Designing a nanobody against a bacterial MPN domain protein

The target was an MPN domain-containing protein from the Terrabacteria group of bacteria, and the sequence used may be just one domain of it. The site spans a helix with exposed leucines and a valine, a short strand beside it, and a loop bearing a tryptophan, with acidic residues around the edge.

Target sequence: MVVADGPLVLPRSLQNEIVAHAKAGLPNEACGILGGRDGTATRFFPAINGQPSPYFYDIDSQDLLRIVLEIEDADEDIVCIYHSHVESPAFPSRTDVELAAWPDAAYLIVSLGSEPPEVKAFAIRDGKISRREITLTD

Starting nanobody: QVQLVETGGGLVQPGGSLRLSCTASGFTISRYHMTWYRQAPGKQRELVAVIYPPGGATNYTDSVRGRFTISRDNTKNMVYLQMNSLKPEDTAVYYCNVLNRHSWGQGTQVTVSS

Folding the sequences together gives this model.
């Protein structure tokens, strides 16, 4: 929780863009960032995966700086980090947990191992995974 | 309890140098994007530098590129900012943080004046 983590509020259009980006990235994992406020996603930043891998994301460092500056210039926050799994389920791998660097953001995983793709969100803190709800909006 | 304590600020003449230190406790810095931000009087806090996990890749805002160097020592759980060729416009309170973390320490004051 936030105490408990609240839900990730996700416009369906942004989920569609994430899925499209994930499919366009095949055979590699895709990754990116959603900007917004208070857990509500409003802006989509597909990112360059600086290292092809089925098991972790590695946002290119120049791309990351650009995205962060653009979000902060808009007085927003990073609300979500997403990446795709080519075949494995939408659940953080051991590597995803070990490399998690975003304590206050939702981790959204799109699995292309099924059709329609499975989309789930999590919080990853101190090596522990908890589920976050996705509230889809139109 | 997560804490980040900034030290090393002070008064320096233009063209001078300072080295800021950040001591982290309650977590290990090695998995995180560690940052320095600064806030000048009457201005919003702004990103200065970032160092990426797990290696030493770094990036900087344009106004400090080539003059400032961020580094870290994962064994001591510390982050540093070497500031060279200081200018009056570098005057600010400097803060160390994890990227996208919204709790801030007290910072350390850097004042560049003749």
């Amino acid at each position: 929780m936030v105490v408990a983590d609240g839900p990730l509020v996700l416009p369906r259009s942004l989920q569609n863009e994430i899925v499209a980006h994930a499919k366009a990235g095949l055979p590699n994992e895709a990754c990116g960032i959603l900007g917004g406020r208070d857990g509500t996603a409003t802006r989509f930043f597909p990112a360059i995966n600086g290292q092809p891998s089925p098991y972790f994301y590695d946002i290119d460092s120049q791309d990351l700086l650009r995205i962060v500056l653009e979000i902060e210039d808009a007085d927003e926050d990073i609300v979500c980090i997403y990446h795709s799994h080519v075949e494995s389920p939408a659940f953080p791998s051991r590597t995803d947990v070990e490399l998690a660097a975003w304590p206050d953001a939702a981790y959204l995983i799109v699995s292309l191992g099924s059709e329609p793709p499975e989309v789930k969100a999590f919080a990853i803190r101190d090596g522990k995974i908890s589920r976050r709800e996705i509230t889809l909006t139109d | 309890q997560v804490q980040l304590v900034e030290t090393g600020g002070g008064l320096v003449q233009p063209g001078g140098s300072l080295r800021l230190s950040c001591t982290a406790s309650g977590f290990t810095i090695s998995r995180y994007h560690m940052t320095w931000y600064r806030q000048a009087p009457g201005k919003q806090r702004e990103l200065v530098a970032v160092i990426y996990p797990p290696g030493g890749a770094t990036n900087y805002t344009d106004s400090v590129r080539g003059r400032f160097t961020i580094s870290r020592d994962n064994t001591k759980n510390m982050v540093y900012l070497q500031m060279n060729s200081l200018k009056p416009e570098d005057t600010a309170v400097y803060y160390c943080n994890v990227l996208n973390r919204h709790s801030w320490g007290q910072g350390t004051q850097v004042t560049v004046s003749s």

Residues are numbered sequentially along each chain, not by an antibody scheme. Every structure here was predicted, and every binding outcome was inferred from those models rather than measured. Replacements always refer to the binder, and each mutant was compared with the parent, the best design up to that point.

The first mutant was Y32G/N100L/R101K. In CDR1, Y32 rested on the target's A101 and P103. In CDR3, N100 hydrogen-bonded to the backbone of the target's I78 and touched its W102, while R101 grazed its D104. Introducing these replacements decreased predicted affinity, and the binder could not be placed reliably. Glycine has no ring and leucine cannot make that hydrogen bond, so either loss could have mattered.

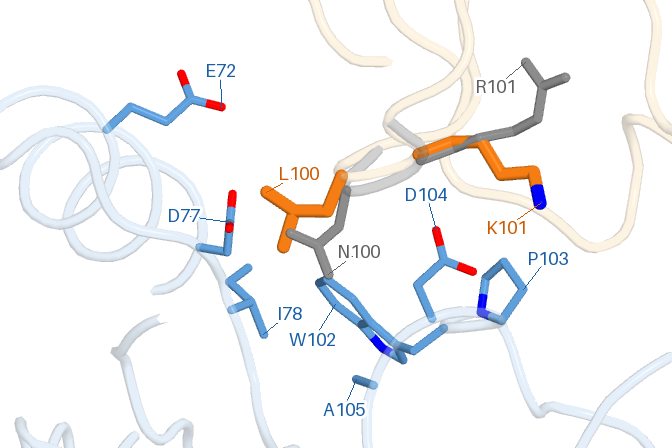
N100L/R101K laid onto the parent's pose near the target's I78, W102 and D104, with old side chains gray, new ones orange and target residues blue. The close-ups each come from a single predicted structure, whose polar contacts are dashed; the discussion ignores those that don't recur across predictions.

Y32S/R101S put small, polar serines in place of the same tyrosine and arginine. The prediction was a step back from the parent, again without a dependable pose. Since R101 made so little contact, the missing ring seemed the likelier cause.

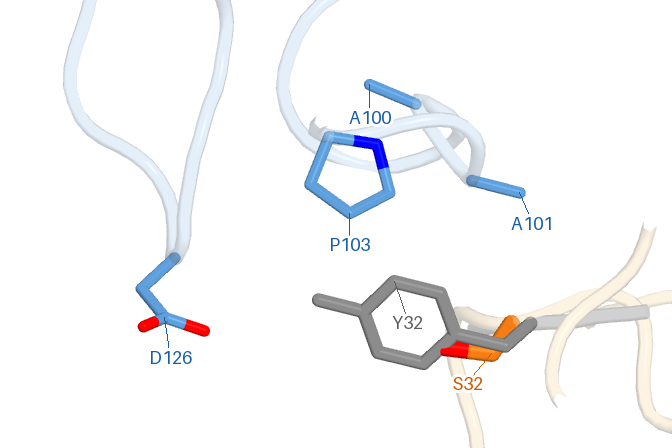
Y32S beside the target's A100, A101 and P103.

Next came R31K/H102K. In CDR1, R31 brushed the target around E98, A100 and D126, and in CDR3, H102 hydrogen-bonded to its D77. In silico, the pair raised affinity, and this mutant became the parent. K31 only skimmed the target's A100 and A101, while K102 lay against D77 without the hydrogen bond. A more dependable positive charge may suit that acidic edge, though the contacts did not clearly explain the gain.

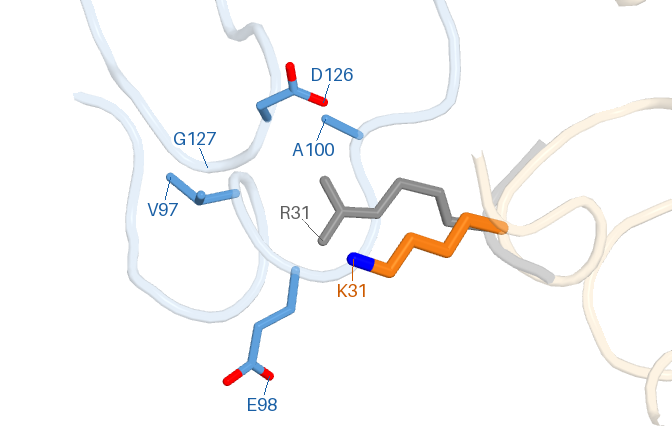
R31K near the target's E98, A100 and D126.

Y52L/L99F changed Y52 in CDR2, which touched the target's L64 and hydrogen-bonded to its S61 backbone, and L99 in CDR3, which sat against its V68 and W102. Engineered into the parent, the pair was predicted to loosen binding greatly. No reliable pose emerged. Phenylalanine may have been too bulky between V68 and W102, but Y52L could also have contributed.

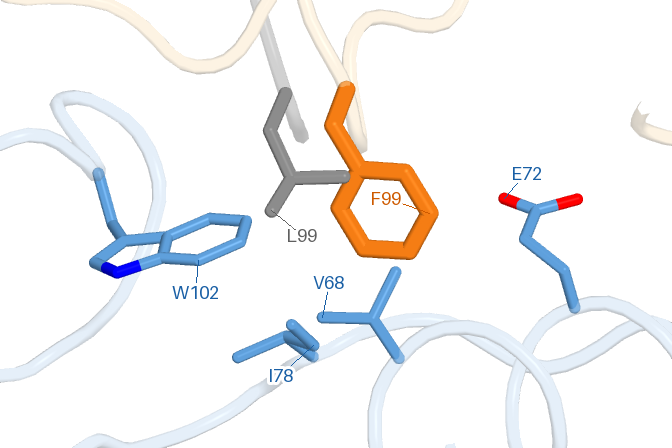
L99F among the target's V68, E72, I78 and W102.

Y52F/V98L removed the hydroxyl from that tyrosine and enlarged V98, a CDR3 residue touching the target's P103. With these replacements, predicted affinity fell. F52 still met the target's S61 and L64 but made no hydrogen bond, L98 had no consistent contact, and the binder's N59 lost its hydrogen bond to the target's Q62. The cost may have been spread over these losses.

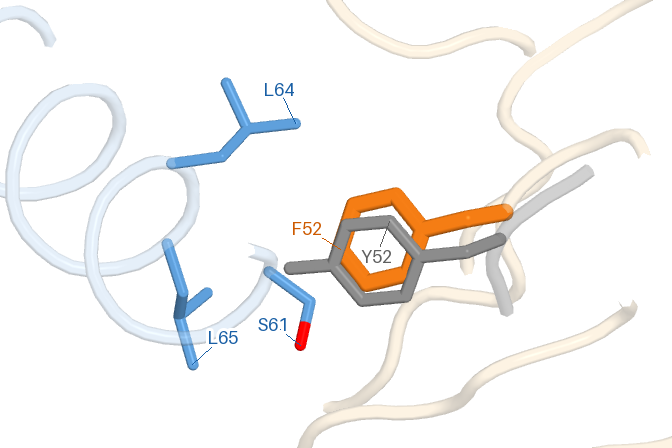
Y52F beside the target's S61, L64 and L65.

N59M/K102Y replaced N59 in CDR2, which touched the target's L65 as well as bonding to Q62, and the lysine next to its D77. Introducing the pair sharply decreased predicted affinity and left the pose uncertain. A large, neutral ring may be a poor partner for that aspartate, although the two effects could not be separated.

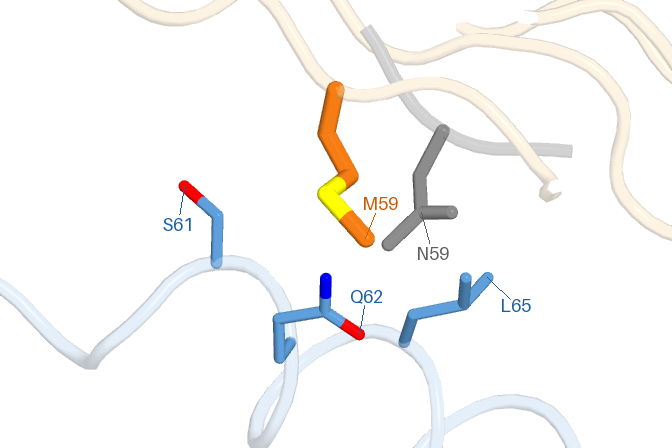
N59M near the target's S61, Q62 and L65.

In G55N/R101T, the CDR2 glycine had no regular target contact, and the arginine only grazed the target's D104. This mutant was a predicted improvement and became the parent. N55 stayed clear of the target, while T101 settled against its M1. That suggested a compact side chain could use the target's N-terminus, though an effect of N55 on loop shape remained possible.

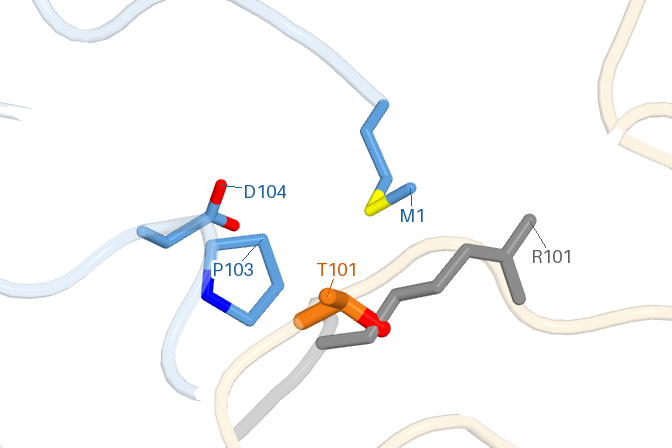
R101T with the target's M1, P103 and D104.

Y52M/P54H changed the tyrosine at the target's S61 and L64 along with a nearby proline that made no lasting contact. In silico, affinity rose greatly, and both replacements were carried forward. M52 kept the contacts with S61 and L64 without the hydrogen bond, and H54 reached the target's L99. Flexible methionine may have fitted the helix well while histidine widened the interface, but neither was tested alone.

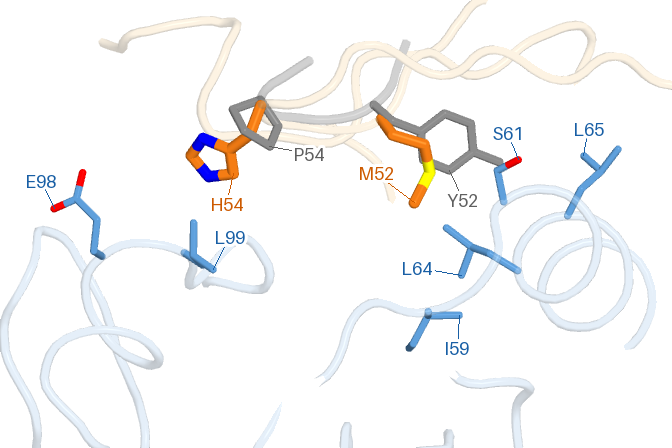
Y52M/P54H near the target's S61, L64 and L99.

N59L/L99F altered N59, which by now touched only the target's L65, and the leucine against its V68 and W102. Built into the parent, the pair loosened modelled binding considerably. L59 reached the target's S61 and L65, and F99 kept the leucine's partners. However, the binder's H33 left the target's L64, and its K102 came near the like-charged R37 of the target. The larger ring may have nudged the binder out of position.

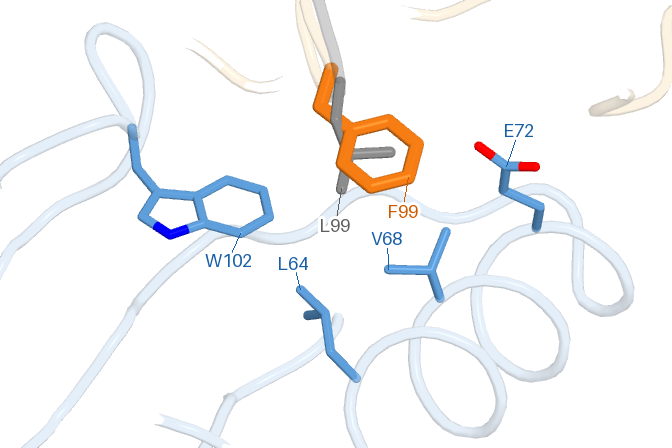
L99F among the target's L64, V68, E72 and W102.

N59F/N100K replaced the asparagine at the target's L65 and the one bonded to its I78 backbone. With this pair, predicted affinity fell steeply, and no trustworthy pose was found. Despite the acidic residues nearby, lysine was probably a poor substitute for a short amide tucked against I78 and W102. The ring at 59 may have added to the cost.

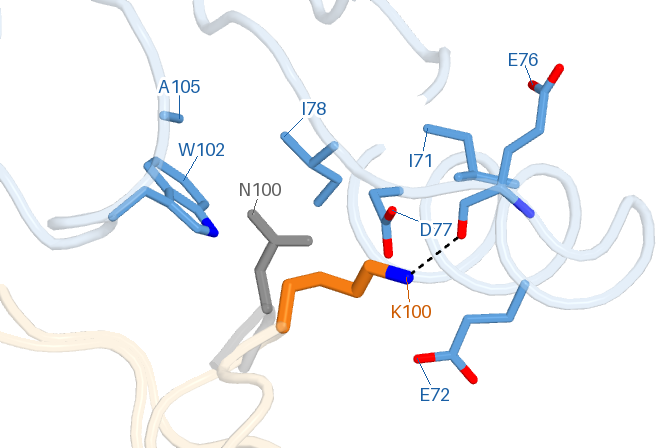
N100K near the target's E72, D77, I78 and W102.

L99V/N100L changed the adjacent CDR3 residues that both touched the target's W102. Introducing them greatly decreased predicted affinity, with no settled placement for the binder. Valine has less reach toward the target's V68, and leucine offers no hydrogen bond to I78, so both footholds may have weakened.

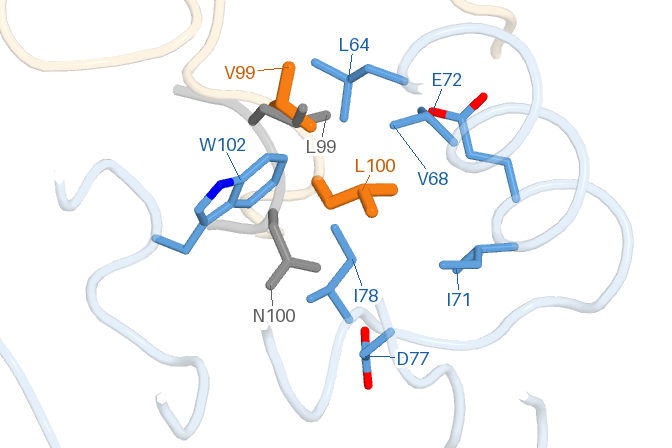
N100L/L99V near the target's V68, I78 and W102.

N100L/K102H changed the asparagine at the target's I78 and returned the lysine, then just brushing its D77, to the original histidine. The models showed a large regression from the parent and no reliable pose. Histidine had been compatible with the starting complex, which pointed to N100L as the likelier cause.

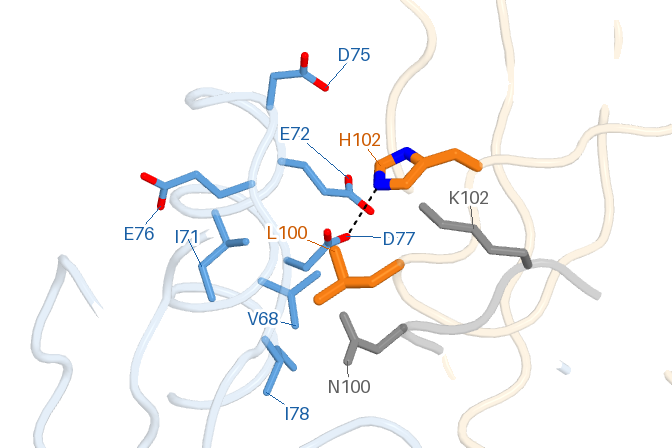
N100L/K102H near the target's E72, D77 and I78.

K31L/L99Q replaced a lysine skimming the target's A100 and A101, and the leucine against its V68 and W102. In silico, affinity dropped sharply, and the pose became uncertain. K31 had little contact to lose, so a polar amide in the hydrophobic spot at 99 seemed the more probable problem.

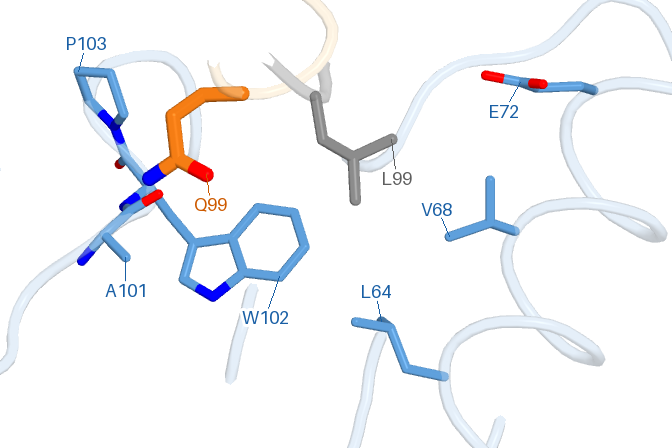
L99Q laid onto the parent's pose near the target's L64, V68 and W102.

In I29V/A57I/N59M, I29 in CDR1 had no regular contact, A57 in CDR2 grazed the target's S61, and N59 touched its L65. Engineered into the parent, the trio tightened predicted binding and was kept. V29 and I57 changed little at the interface, while M59 lay across both S61 and L65. Methionine plausibly suited this partly hydrophobic helix face, which cast more suspicion on K102Y in the earlier pairing. H33 lost contact with the target's L64 here too, so that contact appeared dispensable.

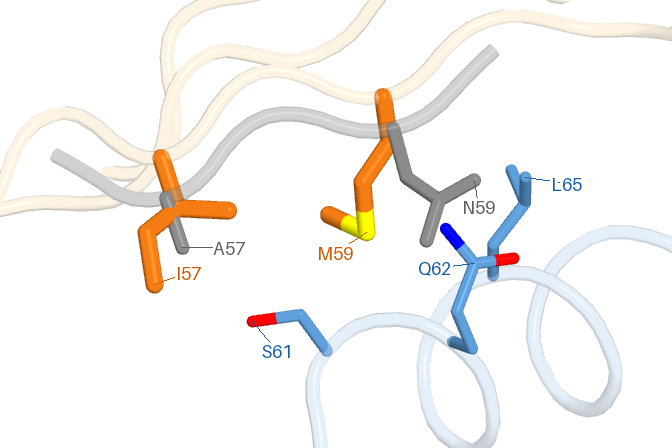
N59M/A57I beside the target's S61, Q62 and L65.

N100Y/S103D replaced the asparagine bonded to the target's I78 and a serine that lightly touched its M1. With these replacements, computed affinity fell a long way. Y100 hydrogen-bonded to the target's V68 backbone instead and spread over I71, E72, D77 and I78, leaving W102. D103 still grazed M1. The binder's framework residues L47 and T61 both lost the target's L69, suggesting that the ring made room by displacing the binder.

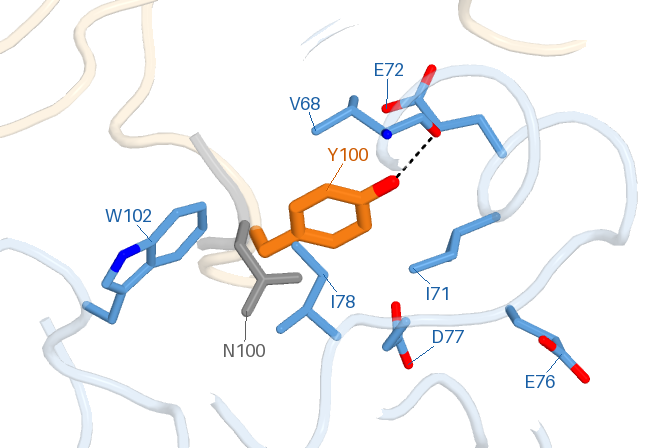
N100Y among the target's V68, I71, E72, D77 and I78.

H54F/N100M changed the histidine on the target's L99 and, again, the asparagine at its I78. Introducing the pair greatly decreased predicted affinity. F54 kept the histidine's contact, M100 touched a broader patch including V68 and E72, and the binder's K102 gained a salt bridge to the target's D75. But the I78 hydrogen bond was gone, as was the contact of the binder's T61 with L69. Extra contact apparently did not make up for those losses.

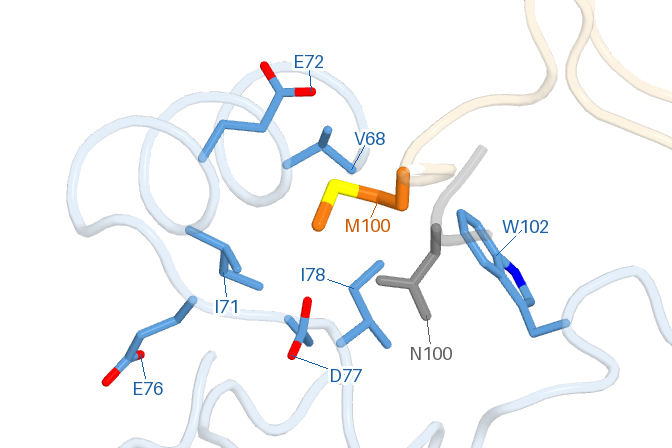
N100M among the target's V68, E72, I78 and W102.

Y32A/M52K/N100D replaced the tyrosine now resting on the target's M1, A101 and P103, the methionine on its L64, and the asparagine at its I78. The prediction was a regression from the parent. A32 only grazed A101, and K52 traded L64 for a salt bridge to the target's D58 and a hydrogen bond to its I59 backbone. D100 stayed against I78 and W102 without the hydrogen bond. Aspartate resembles asparagine in shape but cannot donate such a bond, which may have compounded the lost hydrophobic contacts.

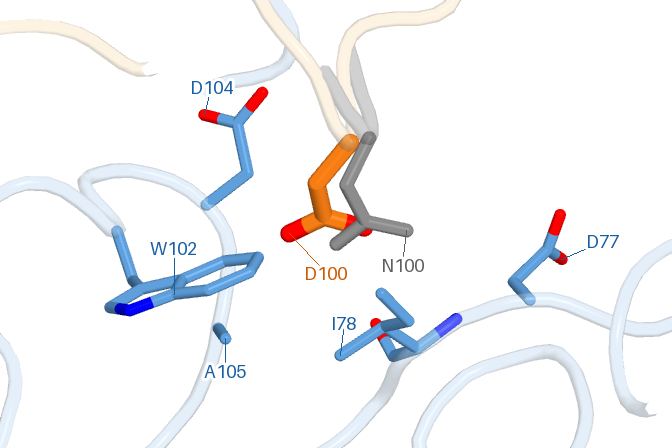
N100D near the target's D77, I78 and W102.

K102N/S103D changed a lysine that now formed a salt bridge with the target's D77, and the serine grazing its M1. In silico, affinity was about unchanged, and the parent stayed. N102 only brushed the target's D104, and D103 made no regular contact. The salt bridge therefore looked optional, and N100Y looked more responsible than S103D for their earlier joint decline.

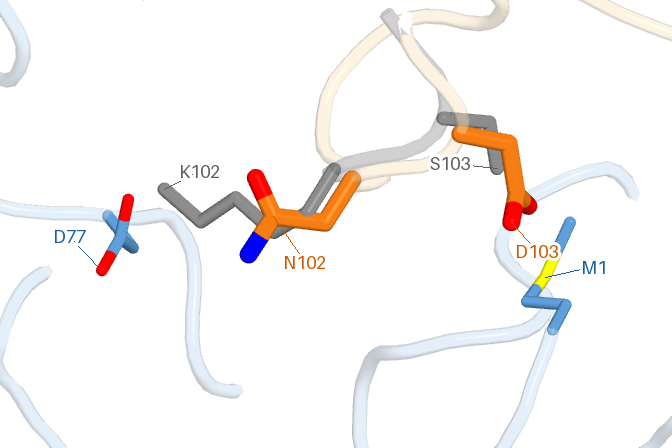
K102N/S103D near the target's M1 and D77.

The best design overall carried I29V/R31K/Y52M/P54H/G55N/A57I/N59M/R101T/H102K. It was predicted to bind far better than the starting nanobody, and its interface was modelled with confidence.

Final nanobody: QVQLVETGGGLVQPGGSLRLSCTASGFTVSKYHMTWYRQAPGKQRELVAVIMPHNGITMYTDSVRGRFTISRDNTKNMVYLQMNSLKPEDTAVYYCNVLNTKSWGQGTQVTVSS

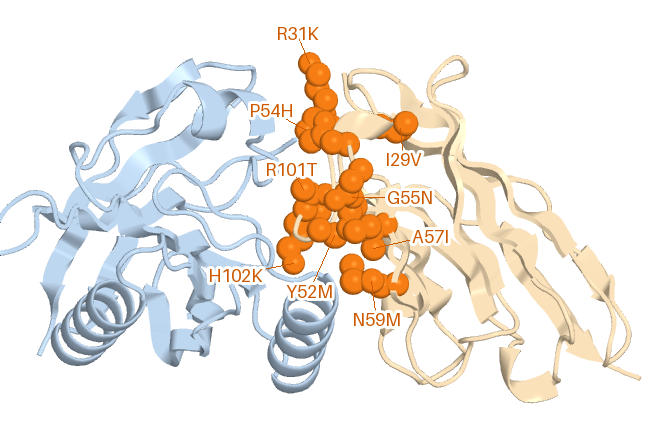
The whole final complex, with the target pale blue, the binder pale orange and side chains that differ from the start as orange spheres.

For this target, the predictions favor a CDR3 with leucine at 99, against the target's V68 and W102, and asparagine at 100, hydrogen-bonded to its I78 backbone. They also favor tyrosine at 32, covering the target's M1, A101 and P103. Every mutant that changed one of these positions fared worse, although always alongside other replacements. In the framework, Y37 bonded to the target's E72, and L47 and T61 met its L69, but none was varied.

In CDR2, the models prefer flexible, hydrophobic methionines at 52 and 59 along the target's L64 and L65, with histidine at 54 reaching its L99. Threonine at 101 fits by the target's M1, while 102 appears to accept lysine, histidine or asparagine. The predictions argue against shrinking Y32, making the binder's L99 larger, smaller or polar, or trading the N100 hydrogen bond for bulk or charge, even when the replacement touches more of the target.